Q: What is the target, and where does the binder sit?

A: It is an HP0268 domain-containing protein from Helicobacter, possibly just one domain. The binder, an antibody Fv, covers helical residues including Met25 and Lys29, strand residues including Ile33 and Tyr35, and loops carrying Glu8, Val15 and Tyr66. All structures and outcomes here are computed predictions, unverified by experiment.

Q: The target sequence is: MDIKLAREHINQKPVKIAIKKLEEMLEAKKTDIFYCDKENSHKEITNLIEYFAKKGKHAYCREVRYGLDEGDYMYEIHIM

The starting antibody, numbered sequentially along each chain, is: VH: EVQLVESGGGLVQPGGSLRLSCAASGFIFRYGYIHWVRQAPGKGLEWVGWINQREGSADYADSVKGRFTISADTSKNTAYLQMNSLRAEDTAVYYCARGRFFFAYWGQGTLVTVSS VL: DIQMTQSPSSLSASVGDRVTITCRASQDIYDLLAWYQQKPGKAPKLLIYSGDTLASGVPSRFSGSGSGTDFTLTISSLQPEDFATYYCQQSDGDTVTFGQGTKVEIK

In silico complex, binder last:
Amino acid sequence: MDIKLAREHINQKPVKIAIKKLEEMLEAKKTDIFYCDKENSHKEITNLIEYFAKKGKHAYCREVRYGLDEGDYMYEIHIM
Amino acid sequence: EVQLVESGGGLVQPGGSLRLSCAASGFIFRYGYIHWVRQAPGKGLEWVGWINQREGSADYADSVKGRFTISADTSKNTAYLQMNSLRAEDTAVYYCARGRFFFAYWGQGTLVTVSS
Amino acid sequence: DIQMTQSPSSLSASVGDRVTITCRASQDIYDLLAWYQQKPGKAPKLLIYSGDTLASGVPSRFSGSGSGTDFTLTISSLQPEDFATYYCQQSDGDTVTFGQGTKVEIK
Repeated sequence: MDIKLAREHINQKPVKIAIKKLEEMLEAKKTDIFYCDKENSHKEITNLIEYFAKKGKHAYCREVRYGLDEGDYMYEIHIM
Repeated sequence: EVQLVESGGGLVQPGGSLRLSCAASGFIFRYGYIHWVRQAPGKGLEWVGWINQREGSADYADSVKGRFTISADTSKNTAYLQMNSLRAEDTAVYYCARGRFFFAYWGQGTLVTVSS
Repeated sequence: DIQMTQSPSSLSASVGDRVTITCRASQDIYDLLAWYQQKPGKAPKLLIYSGDTLASGVPSRFSGSGSGTDFTLTISSLQPEDFATYYCQQSDGDTVTFGQGTKVEIK
């Protein structure tokens, strides 16, 4: 199962990564907060949440704005 | 438009300290990642470290761990590289770059020379 | 640490030649690889990300291929403005590492 990480610029494609690989990178870099692209479907976000739930962790998701236009948002994910 | 501007480079003696700044604009600084990458004269690129501005967490290459500290001030949209116990091999152009995995945005670089 | 080995270290080619630069990772890095171009006195410029994706504004004569451990940057028809040093970079491990660089000289 894959997830799209937030793009660095509107003209770039989001990086797609396996959720297992993302988990490994979060552990290696000792980070609990990351950003997912707006193009992730509801199902893709749900899969992410369920993946961490099976590991006994809670993935909290909220929209954050990085610009003034309505389309300038991404998902902040906090793993607890 | 994303812009990164380094400053604070100069001549410093071995054992000295220097703080570099990376002023950022064109994106919401708090939700980003800043890397420092250096290049010794005539040599290749070497990653120095990075910071996750939201968490304030940073990590470093082994060659600088314990001597360099990366920090960020989100109220000033600026990342910092504090360099302590400088050595001749730290002589390089220092770039800041923005990105999670790949660096589309780089500053112009600032030269640090460590010499007696 | 993940070592990135570029080949060749330098090359000379004529305008119009097809140029191929390779990069080998010491372990599987999936597609977490980028290629950069650097001209003297300038910051590196991103050419290719995610192994094969052309960055915005980069001419289509540049292409990337490969996954896992073996990656290739190709310039299909070398132009005078392509005189530069090229670097690969991985972001899979705990740290970021660059290849040692490949200097391309135009005959």

Each candidate is compared with the template, the best design so far. What does light-chain Leu32Ile do, where leucine rests against target Met25?

A: The predicted effect is neutral, so the template stays. Isoleucine also reaches Met25, which apparently accepts either hydrophobic shape.

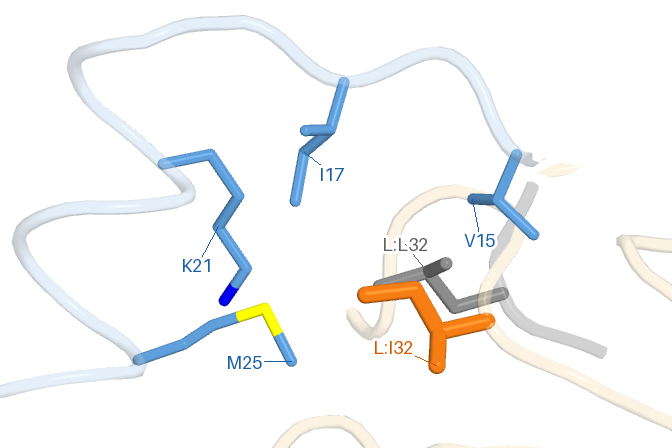
Light-chain Leu32Ile near target Met25, with the old side chain gray, the new one orange and target residues blue. The close-ups each come from a single predicted structure, whose polar contacts are dashed; a bond that most other predictions lack is treated as absent in the text.

Q: Heavy-chain Ile28, in CDR-H1, lies against target Tyr66. What about Ile28Thr?

A: The modelled interaction gets stronger, and this becomes the template. Threonine keeps that contact and adds hydrogen bonds to the backbone of target Arg65 and Tyr66, including a backbone-to-backbone bond. A small polar residue probably lets the loops approach closely enough to pair.

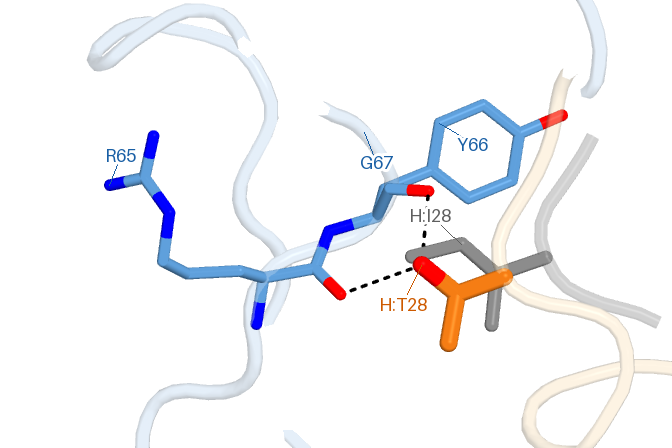
Heavy-chain Ile28Thr beside target Arg65, Tyr66 and Gly67.

Q: Heavy-chain Tyr31 nestles among target Tyr35, Val64 and Met74. How does Tyr31Val fare?

A: The predicted effect is negative. Valine touches the same residues and also target Tyr66, but may fill this hydrophobic patch less well.

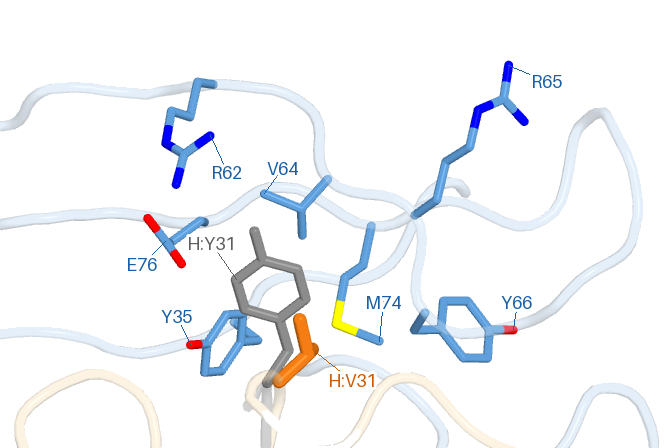
Heavy-chain Tyr31Val near target Tyr35, Val64, Tyr66 and Met74.

Q: In the template, heavy-chain Arg98 of CDR-H3 only grazes target Glu8 and Tyr66. What happens with Arg98Leu?

A: The modelled interaction gets much weaker, and no reliable placement emerges. Such light contacts hardly explain this. However, the arginine forms a salt bridge with Glu8 in the starting design, so its charge may matter, or it may support the loop's shape.

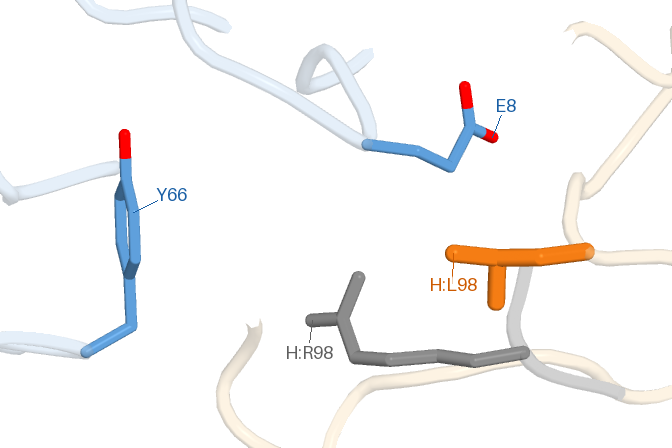
Heavy-chain Arg98Leu near target Glu8 and Tyr66.

Q: And heavy-chain Tyr31Phe, removing only the hydroxyl from the ring that meets target Tyr35, Val64 and Met74?

A: Its predicted effect is negative. Phenylalanine trades Val64 for target Tyr66. Heavy-chain Arg54 gains a hydrogen bond to Tyr35, but heavy-chain Thr28 and Asn52 lose bonds to the target backbone, and heavy-chain Tyr33 leaves Tyr35. The hydroxyl may help position the ring and its neighbours.

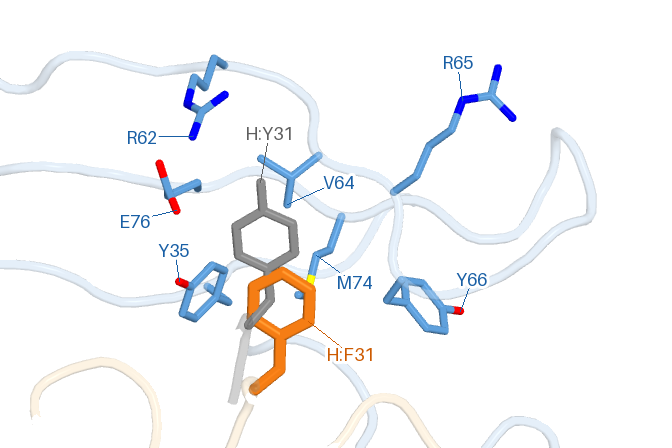
Heavy-chain Tyr31Phe near target Tyr35, Val64, Tyr66 and Met74.

Q: Heavy-chain Phe102, in CDR-H3, presses against target Val15. What does Phe102Leu bring?

A: A large negative predicted effect, leaving the binding arrangement uncertain. The ring may be needed to cover Val15 or to brace the loop.

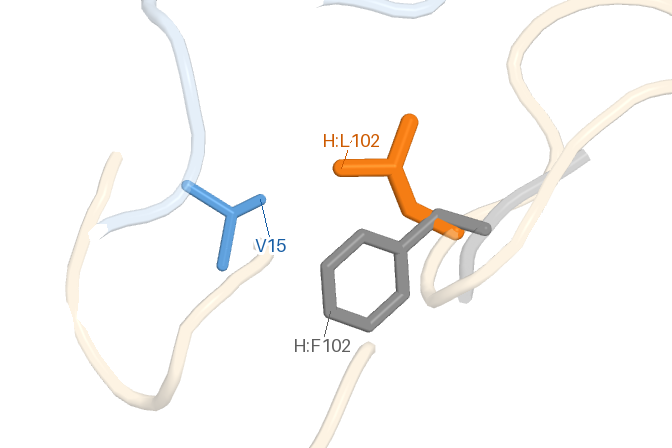
Heavy-chain Phe102Leu beside target Val15.

Q: What about heavy-chain Thr28Phe, where threonine hydrogen-bonds to the backbone of target Arg65 and Tyr66?

A: The modelled interaction weakens. Phenylalanine lies along target Arg65, Tyr66 and Gly67 without those bonds. As with the original isoleucine, nonpolar contact seems a poor substitute for backbone pairing.

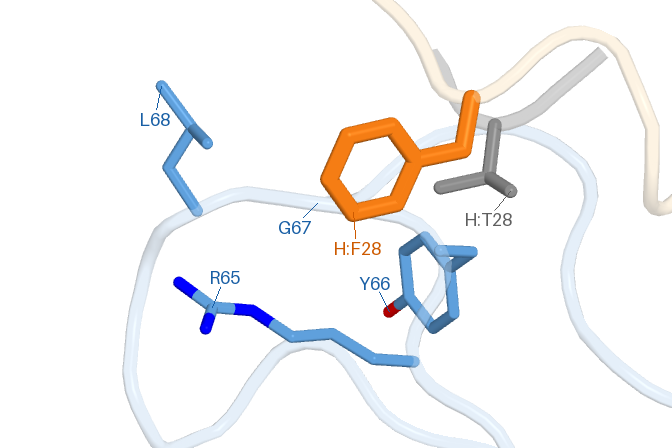
Heavy-chain Thr28Phe alongside target Arg65, Tyr66 and Gly67.

Q: Heavy-chain Gly99 just brushes target Glu8. How does Gly99Lys do?

A: The predicted effect is negative. Lysine remains at the margin of Glu8, without a salt bridge. Elsewhere, heavy-chain Gly32, Tyr33 and Arg100 gain contacts, while heavy-chain Tyr31, Trp50 and Asn52 lose some. Replacing a flexible glycine may shift the whole fit.

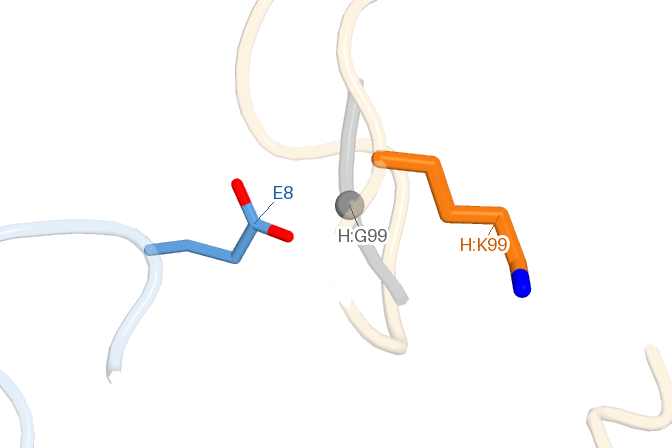
Heavy-chain Gly99Lys near target Glu8.

Q: And light-chain Ser91Ala, at a CDR-L3 serine that scarcely reaches target Met25?

A: The modelled interaction is essentially unchanged, and the template stays. Alanine is equally peripheral, suggesting the hydroxyl contributes little.

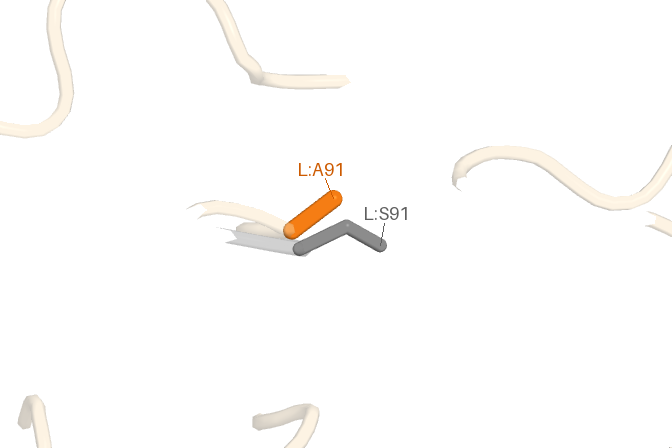
Light-chain Ser91Ala, with no target residue close enough to draw.

Q: Light-chain Tyr49, a framework residue, leans on target Gln12 and hydrogen-bonds to the backbone of target Lys13. What follows from Tyr49His?

A: A much weaker modelled interaction, with no dependable docking position. Histidine is shorter and probably cannot supply both the ring contact and the reach to that backbone.

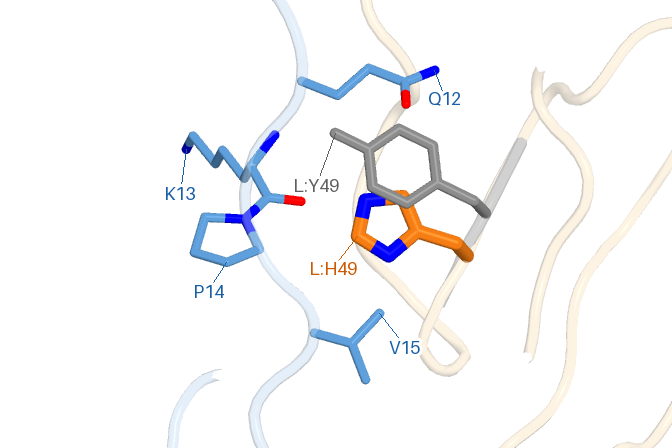
Light-chain Tyr49His beside target Gln12, Lys13, Pro14 and Val15.

Q: Heavy-chain Arg100, in CDR-H3, hydrogen-bonds to target Glu8 through its own backbone. What does Arg100Phe do?

A: The predicted effect is strongly positive, making this the template. The backbone bond survives, and the ring settles against target Leu5 and Lys29. It probably covers nonpolar surface, including the lysine's hydrocarbon stem, without bringing a like charge near it. Among other shifts, heavy-chain Asp59 gains a salt bridge with target Lys30 and heavy-chain Tyr33 bonds to the backbone of target Ile33, while light-chain Asp94 loses a bond to Lys29.

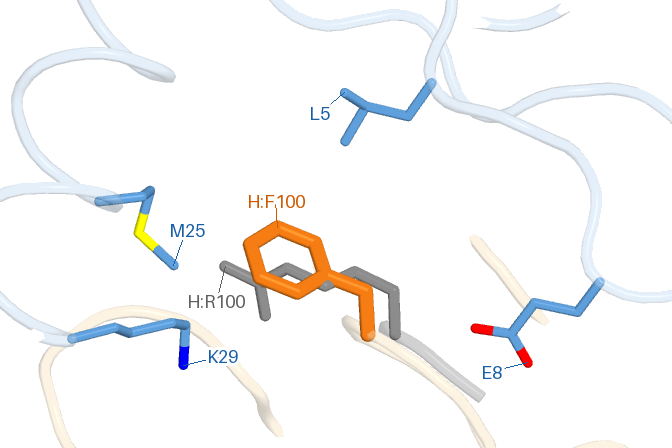
Heavy-chain Arg100Phe among target Leu5, Glu8, Met25 and Lys29.

Q: Heavy-chain Asn52, in CDR-H2, hydrogen-bonds to target Thr31 and the backbone of target Ile33. What about Asn52Gln?

A: The modelled interaction becomes far weaker. Glutamine touches Ile33 and bonds to target Tyr35 instead, while heavy-chain Glu55 loses its packing against Thr31 and its bond to the Ile33 backbone. The extra methylene likely disrupts a closely spaced polar network.

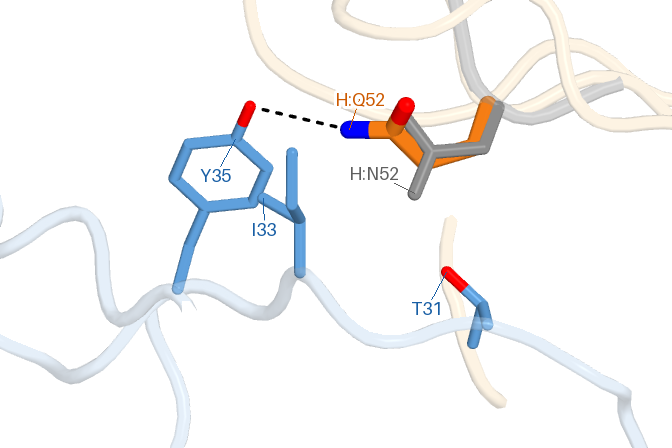
Heavy-chain Asn52Gln near target Thr31, Ile33 and Tyr35.

Q: How does heavy-chain Tyr31Leu fare against the tyrosine's partners, target Tyr35, Val64 and Met74?

A: The predicted effect is negative. Leucine keeps those partners, but heavy-chain Arg30 now sits near the like-charged target Arg62. Since valine and phenylalanine also fall short, the site seems to prefer tyrosine's ring and hydroxyl together.

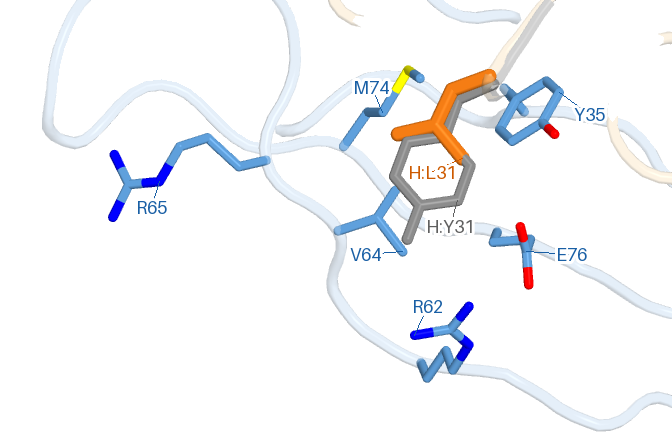
Heavy-chain Tyr31Leu near target Tyr35, Arg62, Val64 and Met74.

Q: Light-chain Thr95 makes only glancing contact with target Lys29. What comes of Thr95Asp?

A: The predicted effect is negligible, so the template holds. Aspartate finds no lasting partner, and is presumably too distant to pair with the lysine.

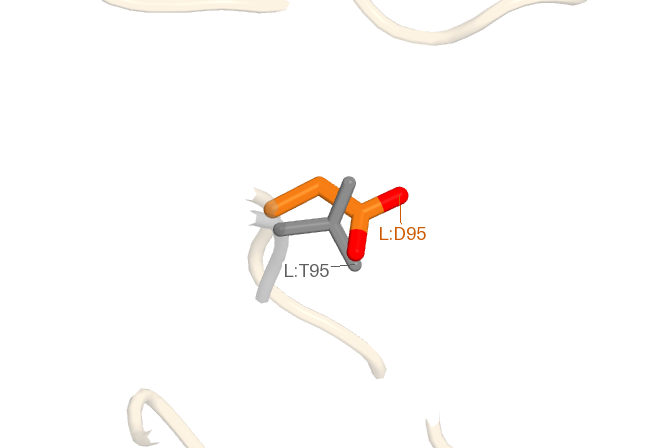
Light-chain Thr95Asp, with no target residue within drawing range.

Q: Heavy-chain Phe101, in CDR-H3, contacts target Leu5, Val15, Ile17, Met25 and Lys29. What happens with Phe101Leu?

A: The modelled interaction strengthens, and this candidate becomes the template. Leucine retains only Leu5 and Met25, while light-chain Ser56 gains contact with target His9. The contacts alone do not explain the gain; a smaller side chain may fit more comfortably beside heavy-chain Phe100.

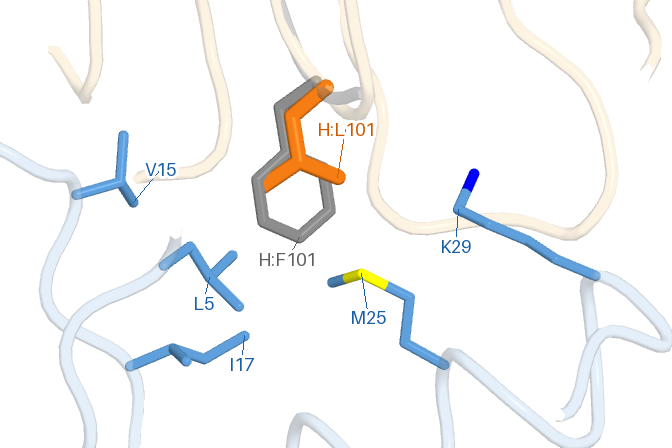
Heavy-chain Phe101Leu among target Leu5, Val15, Ile17, Met25 and Lys29.

Q: And heavy-chain Tyr105His, where tyrosine rests against target His9?

A: The modelled interaction holds about level, and the change is not kept. Histidine also meets His9, so a smaller ring seems sufficient.

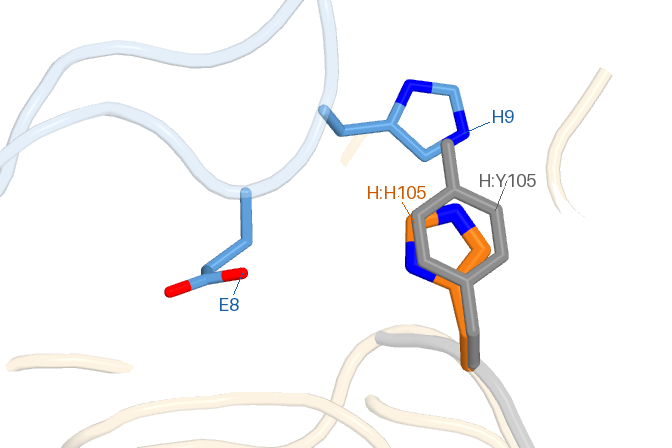
Heavy-chain Tyr105His beside target Glu8 and His9.

Q: Heavy-chain Trp50, in CDR-H2, lies across target Lys29 and Thr31. What does Trp50His do?

A: The predicted effect is negative. Histidine only skims Lys29 and leaves Thr31, probably lacking the breadth to span them. New contacts from heavy-chain Tyr31 to target Arg65 and heavy-chain Glu55 to target Asp32 do not compensate.

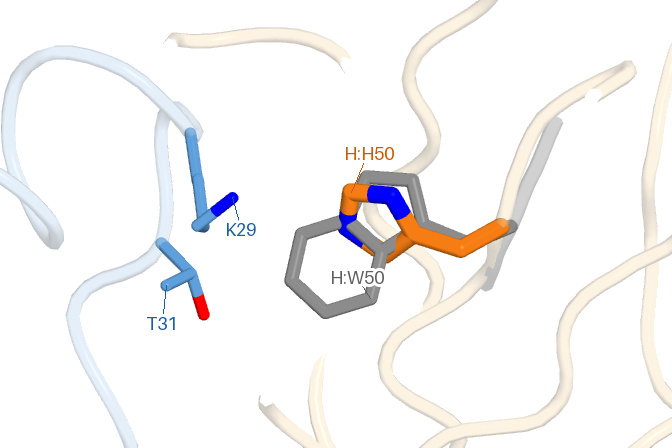
Heavy-chain Trp50His near target Lys29 and Thr31.

Q: Light-chain Asp92 forms a salt bridge with target Lys21. What about Asp92Asn?

A: The predicted effect is neutral, leaving the template in place. Asparagine hydrogen-bonds to Lys21, so a polar partner appears adequate without the charge.

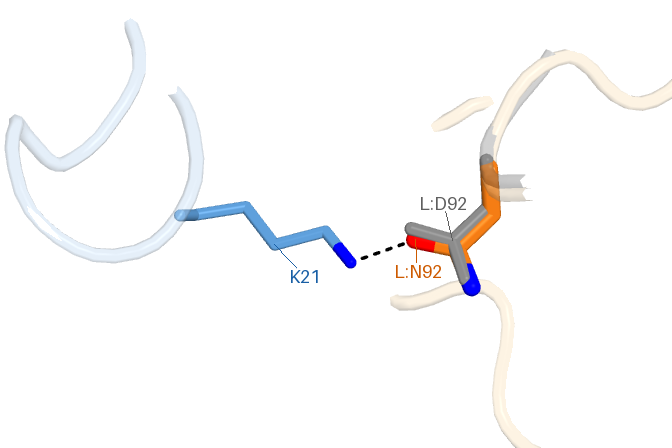
Light-chain Asp92Asn beside target Lys21.

Q: Which design comes out best overall?

A: The one with heavy-chain Ile28Thr+Arg100Phe+Phe101Leu and the original light chain. Its modelled interaction is far stronger than the starting design's, and its interface is confidently predicted.

Its sequence is: VH: EVQLVESGGGLVQPGGSLRLSCAASGFTFRYGYIHWVRQAPGKGLEWVGWINQREGSADYADSVKGRFTISADTSKNTAYLQMNSLRAEDTAVYYCARGFLFFAYWGQGTLVTVSS VL: DIQMTQSPSSLSASVGDRVTITCRASQDIYDLLAWYQQKPGKAPKLLIYSGDTLASGVPSRFSGSGSGTDFTLTISSLQPEDFATYYCQQSDGDTVTFGQGTKVEIK

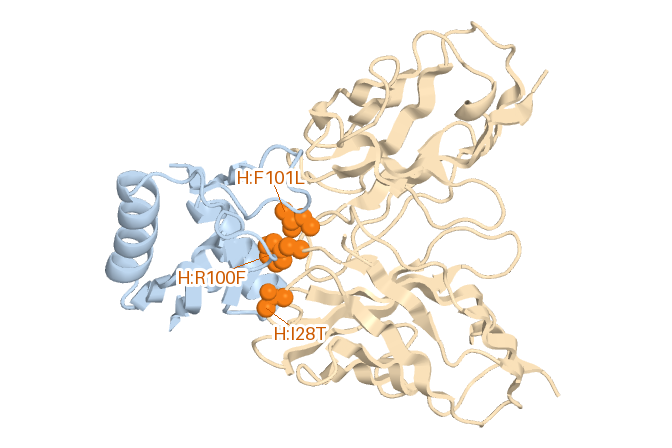
The final complex, with the target pale blue, the binder pale orange and the changed side chains as orange spheres.

Q: So what does this target want from a binder?

A: The predictions favor hydrophobic cover over target Leu5, Met25 and the stem of Lys29, supplied by an aromatic at heavy-chain 100 and a leucine at 101. They also favor large rings nearby: heavy-chain Phe102 on target Val15, heavy-chain Trp50 across target Lys29 and Thr31, and heavy-chain Tyr31 against target Tyr35, Val64 and Met74.

The target's exposed backbone is best met by polar groups of suitable length: heavy-chain Thr28 at target Arg65 and Tyr66, heavy-chain Asn52 at target Ile33, and light-chain Tyr49 at target Lys13. Arginine is preferred at heavy-chain 98, near target Glu8, and glycine at 99. Light-chain 32, 91, 92 and 95 and heavy-chain 105 tolerate the substitutions tried, without predicted gain.

The predictions argue against trimming the rings at heavy-chain 31, 50 and 102 or light-chain 49, lengthening heavy-chain Asn52, or putting nonpolar bulk at heavy-chain 28. They also discourage adding charge merely because an opposite charge lies nearby, or judging a side chain by how much it touches rather than how well it fits.